# Fitting a minibinder to a STAS/SEC14 domain surface

How can a small protein grip a surface where charged side chains lie among exposed hydrophobic ones? It must cover the nonpolar patches without leaving nearby charges stranded. That is the problem posed by this STAS/SEC14 domain-containing protein from Rhodospirillales.

Target sequence: MIELLPETKGNLIAVKMSGTVTEADMDMYFGRVEEIFLQERIEHLLLDWSELDGWAPGARTVGTWFGMHHRALMGRVAVLADNIWEDETVRITDIFQSATVRRFTPAEREKAMAWIREG

Starting binder, 94 residues: SLTKQEQLDMYKSDLKTLVKFAKDDGLDTGSDEVLKAIDKATTLETLEKLTIDYAEMNEAGANDPKSSPDAAINYKSMAKHLRKLAKEVAAAAQ

Predicted starting complex, target first:
């Protein structure tokens, strides 16, 4: 499941991914996020993976496609994730070449938000 | 706007990103050969053809009876996005 979080405001998009995320989930979500990108100058991203179990077939391809088209994002990307997601966090860093990407533990949500606000 | 060379470099990077991602996901249908060919491409027209050729290889992977159901879905998704990229490259080549 993918849900837009209430922290989504101004130049920040905040998203929670939980359970097994499907290709259809990613397609629907990115349609909504693209509307925000057209209306706002988005600089920062919060990815909440604290309840993420994995990616269904095709889901990662959609995520990679979206990241490629927004690689010029120049702010801060915070990833709330257990260390089992380290390789996926590295892939995000490779996609967002201009942004500063940092992983926080799920318990460090407020620290991650403070770090984004400093940017 | 970008020059033709800047567009070529950007789309080469995009195609490499998709190929490397497919390889990391275990979708290794000619990935090393495609990466070498991307490095040699000097025109958007050549890159467009290469993108379509790689999409066809992923479509073949999706239809291969040896592919698992999950791999077939991944191959189909990859081919779909490669064909979208090829359209972008073709438009830039105009």
């Amino acid at each position: 499941m993918i849900e837009l979080l209430p922290e989504t405001k101004g130049n920040l998009i905040a998203v929670k991914m939980s359970g097994t995320v499907t290709e259809a989930d990613m397609d629907m979500y990115f349609g909504r996020v693209e509307e925000i990108f057209l209306q706002e100058r988005i600089e920062h991203l919060l990815l909440d993976w604290s309840e993420l179990d994995g990616w269904a077939p095709g889901a990662r391809t959609v995520g990679t496609w979206f990241g490629m088209h927004h690689r010029a994002l120049m702010g801060r990307v915070a990833v709330l994730a257990d260390n089992i997601w380290e390789d996926e966090t590295v892939r995000i860093t490779d996609i967002f070449q201009s942004a500063t990407v940092r992983r926080f533990t799920p318990a460090e949500r407020e620290k991650a938000m403070a770090w984004i606000r400093e940017g | 706007s970008l020059t033709k060379q800047e567009q070529l470099d950007m789309y080469k990077s995009d195609l490499k990103t998709l190929v490397k991602f497919a390889k990391d996901d275990g979708l290794d249908t000619g990935s090393d050969e495609v990466l070498k060919a991307i490095d040699k491409a000097t025109t958007l027209e050549t890159l467009e053809k290469l993108t379509i050729d790689y999409a066809e290889m992923n479509e073949a992977g999706a239809n291969d009876p040896k592919s698992s159901p999950d791999a077939a879905i991944n191959y189909k998704s990859m081919a779909k996005h490669l064909r979208k990229l090829a359209k972008e490259v073709a438009a830039a080549a105009q």

Every structure and outcome here comes from prediction, and nothing has been measured.

The binder's helices 1 and 4 face a mostly helical site, with hydrophobic W65 and M68 among the target's acids and arginines. Each trial mutates the template, meaning the best binder so far, which changes only when a variant beats it.

## Trial 1

Briefly, what do D14->G and D25->Y do to binding?

Result: They are predicted to impair it.

On helix 1, G14 loses the salt bridge to target R71 and most contact with M68. Y25 replaces salt bridges to target R60 and R91 with hydrogen bonds and packing. This pair alone cannot apportion the loss.

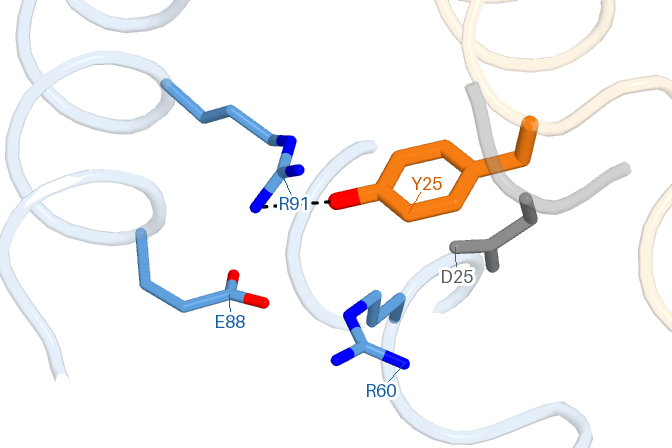
D25->Y near target R60, E88 and R91, with the old side chain gray, the new one orange and target residues blue. Each close-up shows one of several predicted models, with close polar atoms joined by dashes; some don't hold up in repeat predictions, and the text doesn't count them.

## Trial 2

Is D24->N with E88->A beneficial, detrimental or neutral?

Result: Strongly detrimental, by prediction.

In the template, D24 only grazes target R91, while E88 on helix 4 rests against target W65 and hydrogen-bonds to H69. Alanine cannot make that bond, a possible cause, but the variant has no reliable docked structure to inspect.

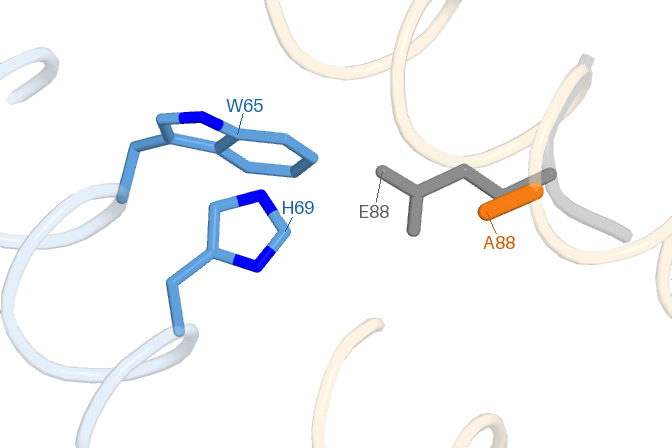
E88->A near target W65 and H69.

## Trial 3

Is the K80->R variant likely to gain or lose affinity?

Result: Likely neither; predicted affinity holds.

Arginine keeps lysine's salt bridges from helix 4 to target E23 and D27. Either positive side chain seems to suit this acidic patch.

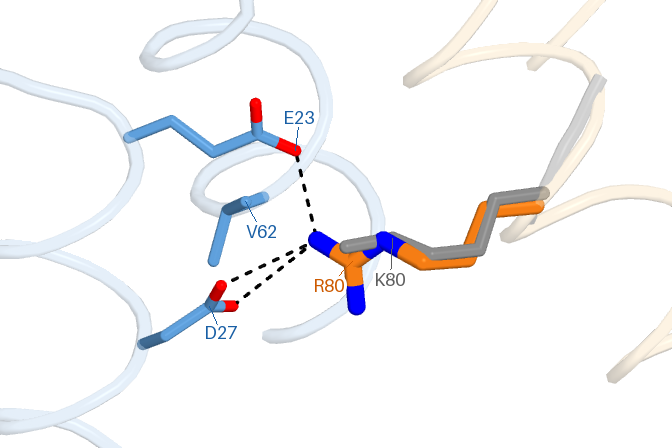
K80->R near target E23, D27 and V62.

## Trial 4

Does E88->Y help or hurt?

Result: It hurts predicted binding badly.

Tyrosine lies against target W65 and H69 but loses glutamate's hydrogen bond to H69. Ring packing appears a poor substitute for that polar link, which alanine could not supply either.

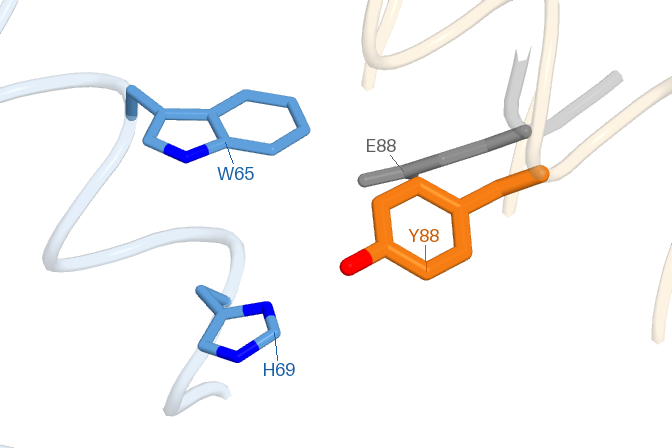
E88->Y near target W65 and H69.

## Trial 5

Is D14->G alone harmful or helpful?

Result: Very harmful, apparently, in the model.

Glycine largely abandons target M68 and R71, and binder T17 also leaves M68. It may loosen the helix too. The loss exceeds that in trial 1, hinting that D25->Y cushions it there.

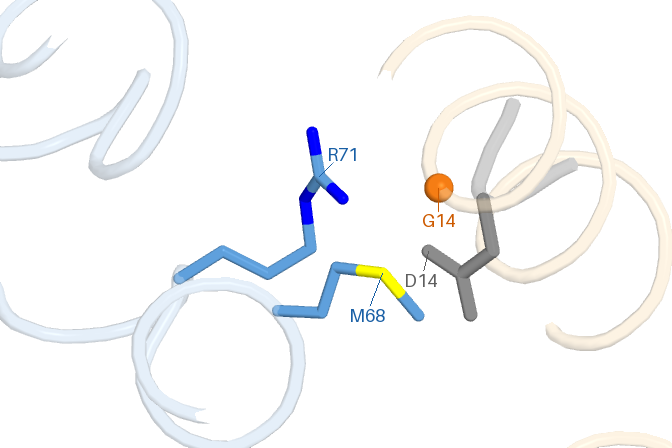
D14->G near target M68 and R71.

## Trial 6

Would the D14->Y variant bind more weakly or more strongly than the template?

Result: More weakly, the prediction suggests.

Tyrosine spreads over target T64, W65 and M68 but gives up R71. Binder T17 and L18 lose M68, so the large ring may be displacing useful neighbors.

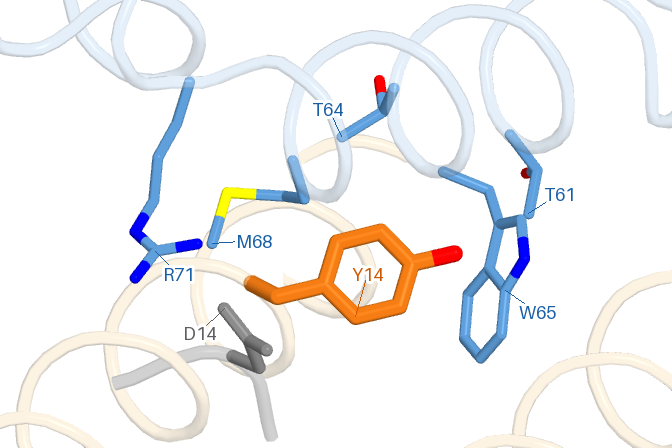
D14->Y near target T61, T64, W65, M68 and R71.

## Trial 7

Briefly, how do K80->H and L85->F affect binding?

Result: They are predicted to impair it severely.

Mostly uncharged histidine could weaken K80's pairing with target E23 and D27, and phenylalanine could crowd target W65, where L85 sits. The variant's placement is too uncertain to check either idea.

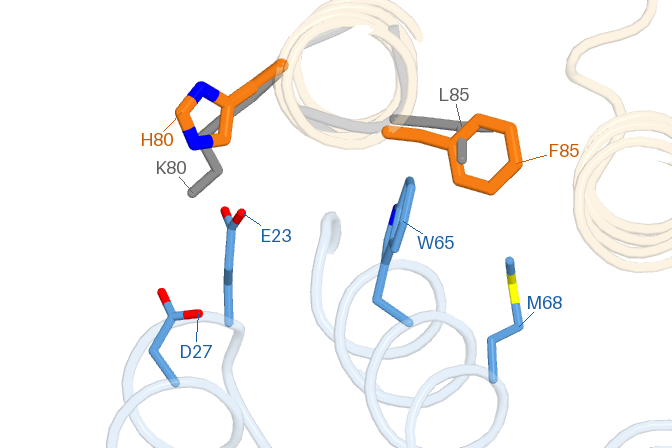
L85->F and K80->H near target E23, D27, W65 and M68.

## Trial 8

Which label fits S77->T: beneficial, detrimental or neutral?

Result: Beneficial, by prediction.

On helix 4, threonine keeps serine's hydrogen bond to target E23 and adds packing against E23, G58 and T61. Its extra methyl group plausibly fills a small gap. Although binder D25 loses its salt bridge to target R91, this variant becomes the template.

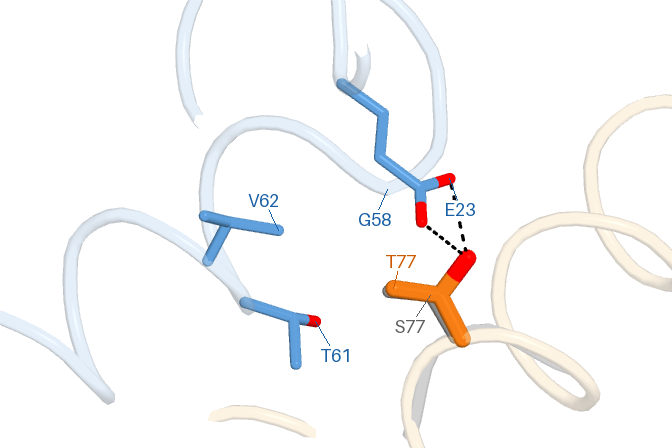
S77->T near target E23, G58, T61 and V62.

## Trial 9

Should D25->N gain or lose affinity?

Result: It is expected to lose affinity.

The salt bridge to target R60 becomes a hydrogen bond, and binder F21 and H81 lose touch with target R91 and T61, respectively. Charge probably helps here, though trial 1 leaves room for tyrosine to compensate through packing.

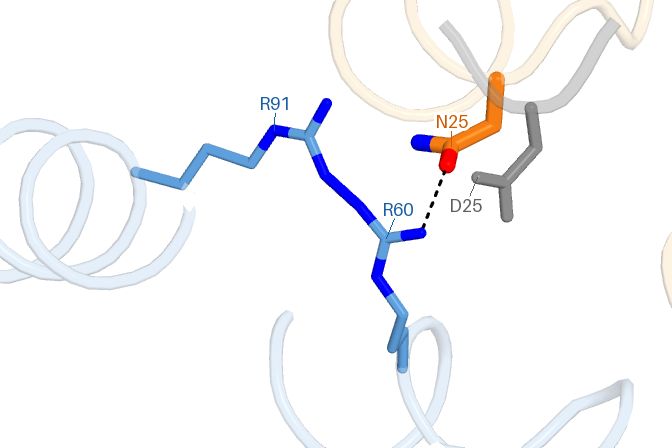
D25->N near target R60 and R91.

## Trial 10

Do D14->N and F21->H together help or hurt?

Result: They help predicted binding.

N14 stays against target M68 without the salt bridge to R71, which now hydrogen-bonds to binder T17. Where F21 touched target T64 and R91, H21 nestles against R60, T61 and T64, hydrogen-bonding to the threonines and the T61 backbone. A polar ring may suit these hydroxyls, but neither mutation is isolated. Both enter the template.

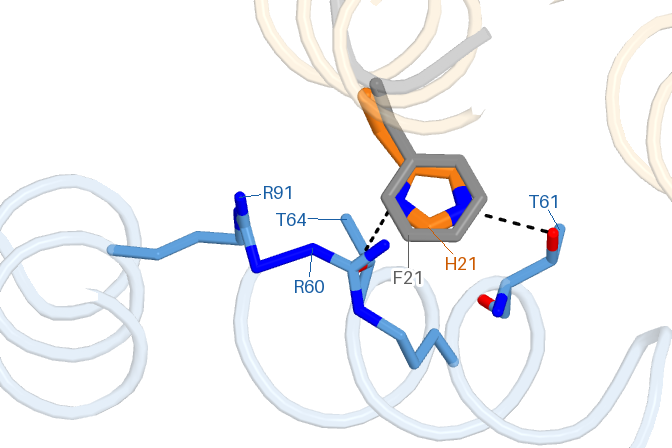
F21->H near target R60, T61, T64 and R91.

## Trial 11

Is H81->F harmful or helpful?

Result: Neither, apparently, in the model.

Phenylalanine keeps histidine's contacts from helix 4 to target T61 and W65 and adds V62, while binder S13 loses its hydrogen bond to target R71. Either ring seems adequate.

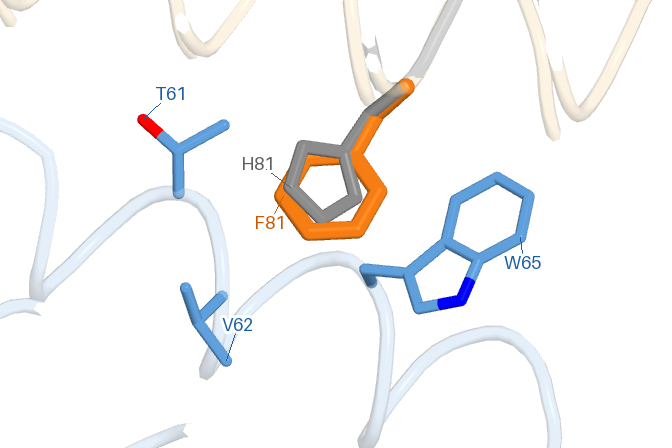
H81->F near target T61, V62 and W65.

## Trial 12

Would the T77->S variant bind more weakly or more strongly?

Result: Probably neither; predicted binding is roughly equal.

Serine retains the hydrogen bond to target E23 but sheds threonine's packing. The methyl's advantage in trial 8 therefore seems to depend on context. The template keeps T77.

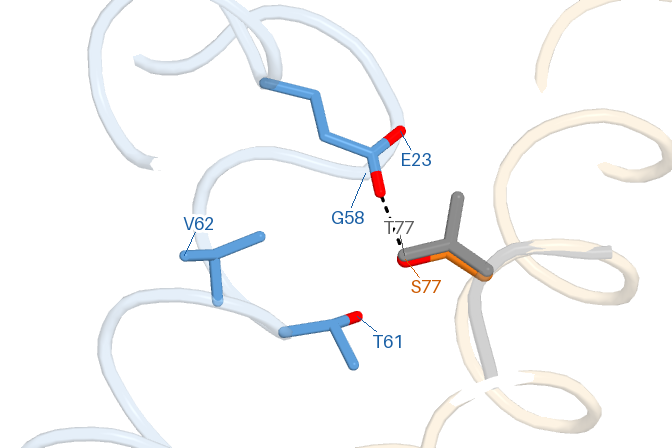
T77->S near target E23, G58, T61 and V62.

## Trial 13

Briefly, what does D24->S do to binding?

Result: No clear effect is predicted.

D24, which forms a salt bridge with target R91 in this template, gives way to a serine that hydrogen-bonds to R60. Its charge appears dispensable.

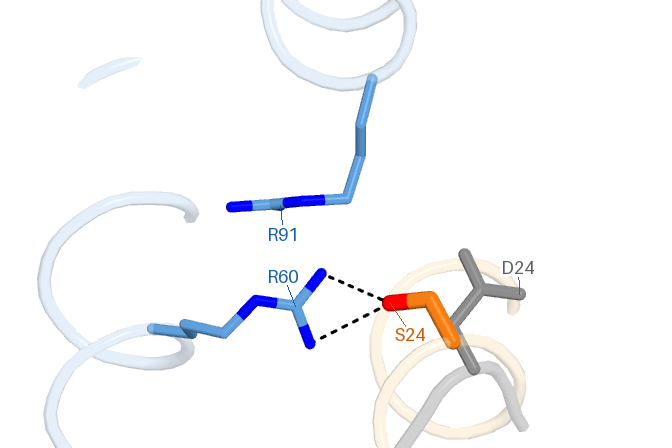
D24->S near target R60 and R91.

## Trial 14

Is S13->N beneficial, detrimental or neutral?

Result: Beneficial, by prediction.

On helix 1, serine hydrogen-bonds to target R71 and loop residue Q97, whereas asparagine keeps only Q97. These contacts do not explain the gain. N13 joins the template.

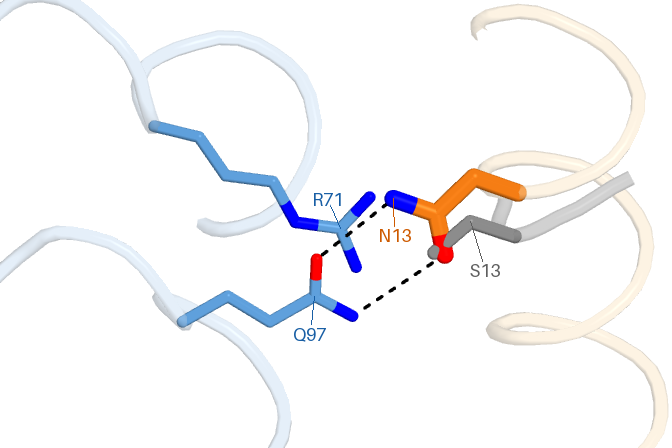
S13->N near target R71 and Q97.

## Trial 15

With N13 in place, is H81->F likely to gain or lose affinity?

Result: Likely neither; computed affinity holds.

Phenylalanine again adds target V62 to the contacts with T61 and W65, with no evident benefit. The template keeps H81.

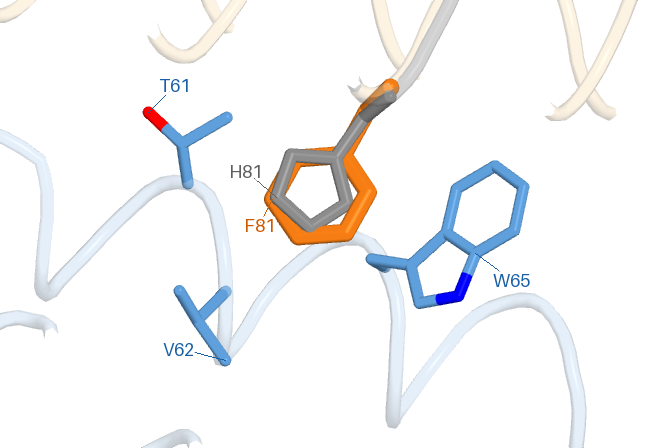
H81->F near target T61, V62 and W65.

## Trial 16

Does M78->I help or hurt?

Result: Neither, as modelled.

Both side chains reach from helix 4 to target T61, suggesting that this hydrophobic contact tolerates a change of shape.

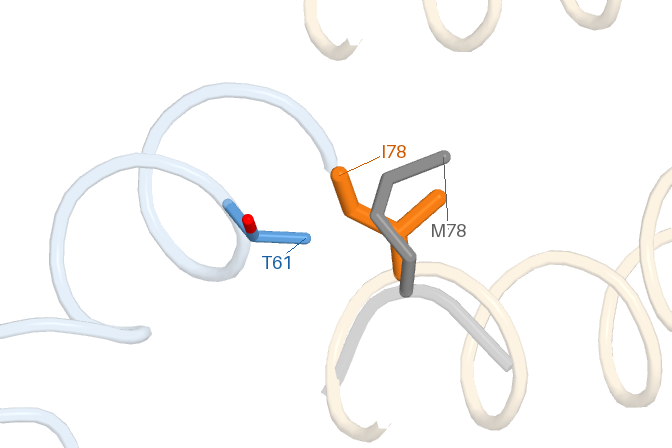
M78->I near target T61.

## Trial 17

Is T17->A with L85->M harmful or helpful?

Result: Very harmful, apparently, to predicted binding.

A17 loses threonine's contact with target M68 and its hydrogen bond to R71, and binder N13 releases target Q97. M85 keeps target W65 and adds M68. The lost contacts point toward T17->A, but neither mutation is tested alone.

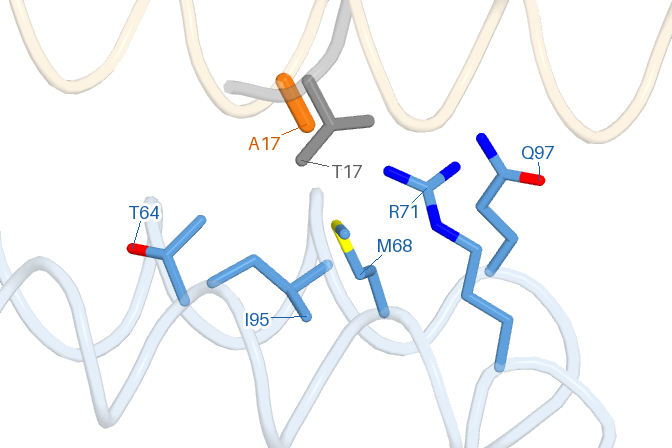
T17->A near target T64, M68, R71, I95 and Q97.

## Trial 18

Would the H21->A variant bind more weakly or more strongly?

Result: Probably neither; the predictions are roughly level.

Alanine drops histidine's hydrogen bonds and touches only target T64, while binder D24 and D25 settle against target R60. Those bonds thus seem unnecessary, which cautions against crediting them for trial 10.

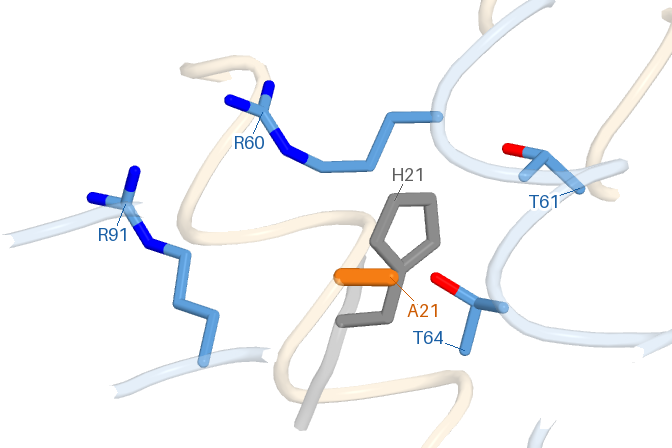
H21->A near target R60, T61, T64 and R91.

## Trial 19

Briefly, how does N14->H affect binding?

Result: It is predicted to change little.

In this template N14 touches target M68 and hydrogen-bonds to R71, and histidine does the same. Unlike glycine or tyrosine, both keep hold of the arginine, which may explain their similar showing.

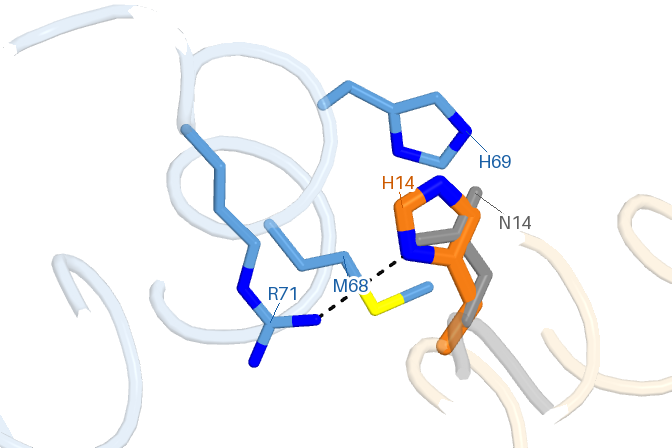
N14->H near target M68, H69 and R71.

## What the target wants

The best design comes from trial 14 and carries S13->N, D14->N, F21->H and S77->T. It is predicted to bind far better than the start, with a confidently modelled interface.

Final sequence: SLTKQEQLDMYKNNLKTLVKHAKDDGLDTGSDEVLKAIDKATTLETLEKLTIDYAEMNEAGANDPKSSPDAAINYKTMAKHLRKLAKEVAAAAQ

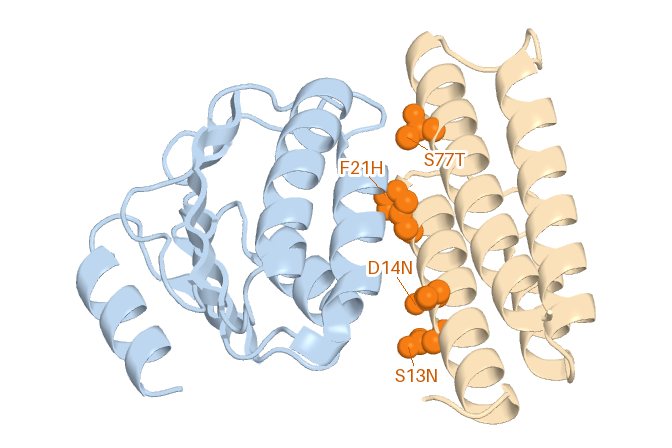
The final complex, with the target pale blue, the binder pale orange and side chains that differ from the start as orange spheres.

On binder helix 1, the predictions favor a polar side chain at 14 that can span target M68 and R71, with or without a charge. They also favor N13 beside target Q97 and D25 beside R60. T17, which meets target M68 and R71, looks worth keeping, while positions 21 and 24 tolerate small replacements.

On helix 4, they favor glutamate at 88 for target H69, lysine or arginine at 80 for the acidic patch, and a small hydroxyl at 77 for target E23. Either histidine or phenylalanine serves at 81 against target W65, and methionine or isoleucine at 78 against T61. Leucine is the cautious choice at 85, since its replacements appear only in pairs that fare poorly.

The predictions argue against glycine or tyrosine at 14, asparagine at 25 and tyrosine at 88. At 14 and 88, extra aromatic contact does not seem to repay the loss of a polar partner.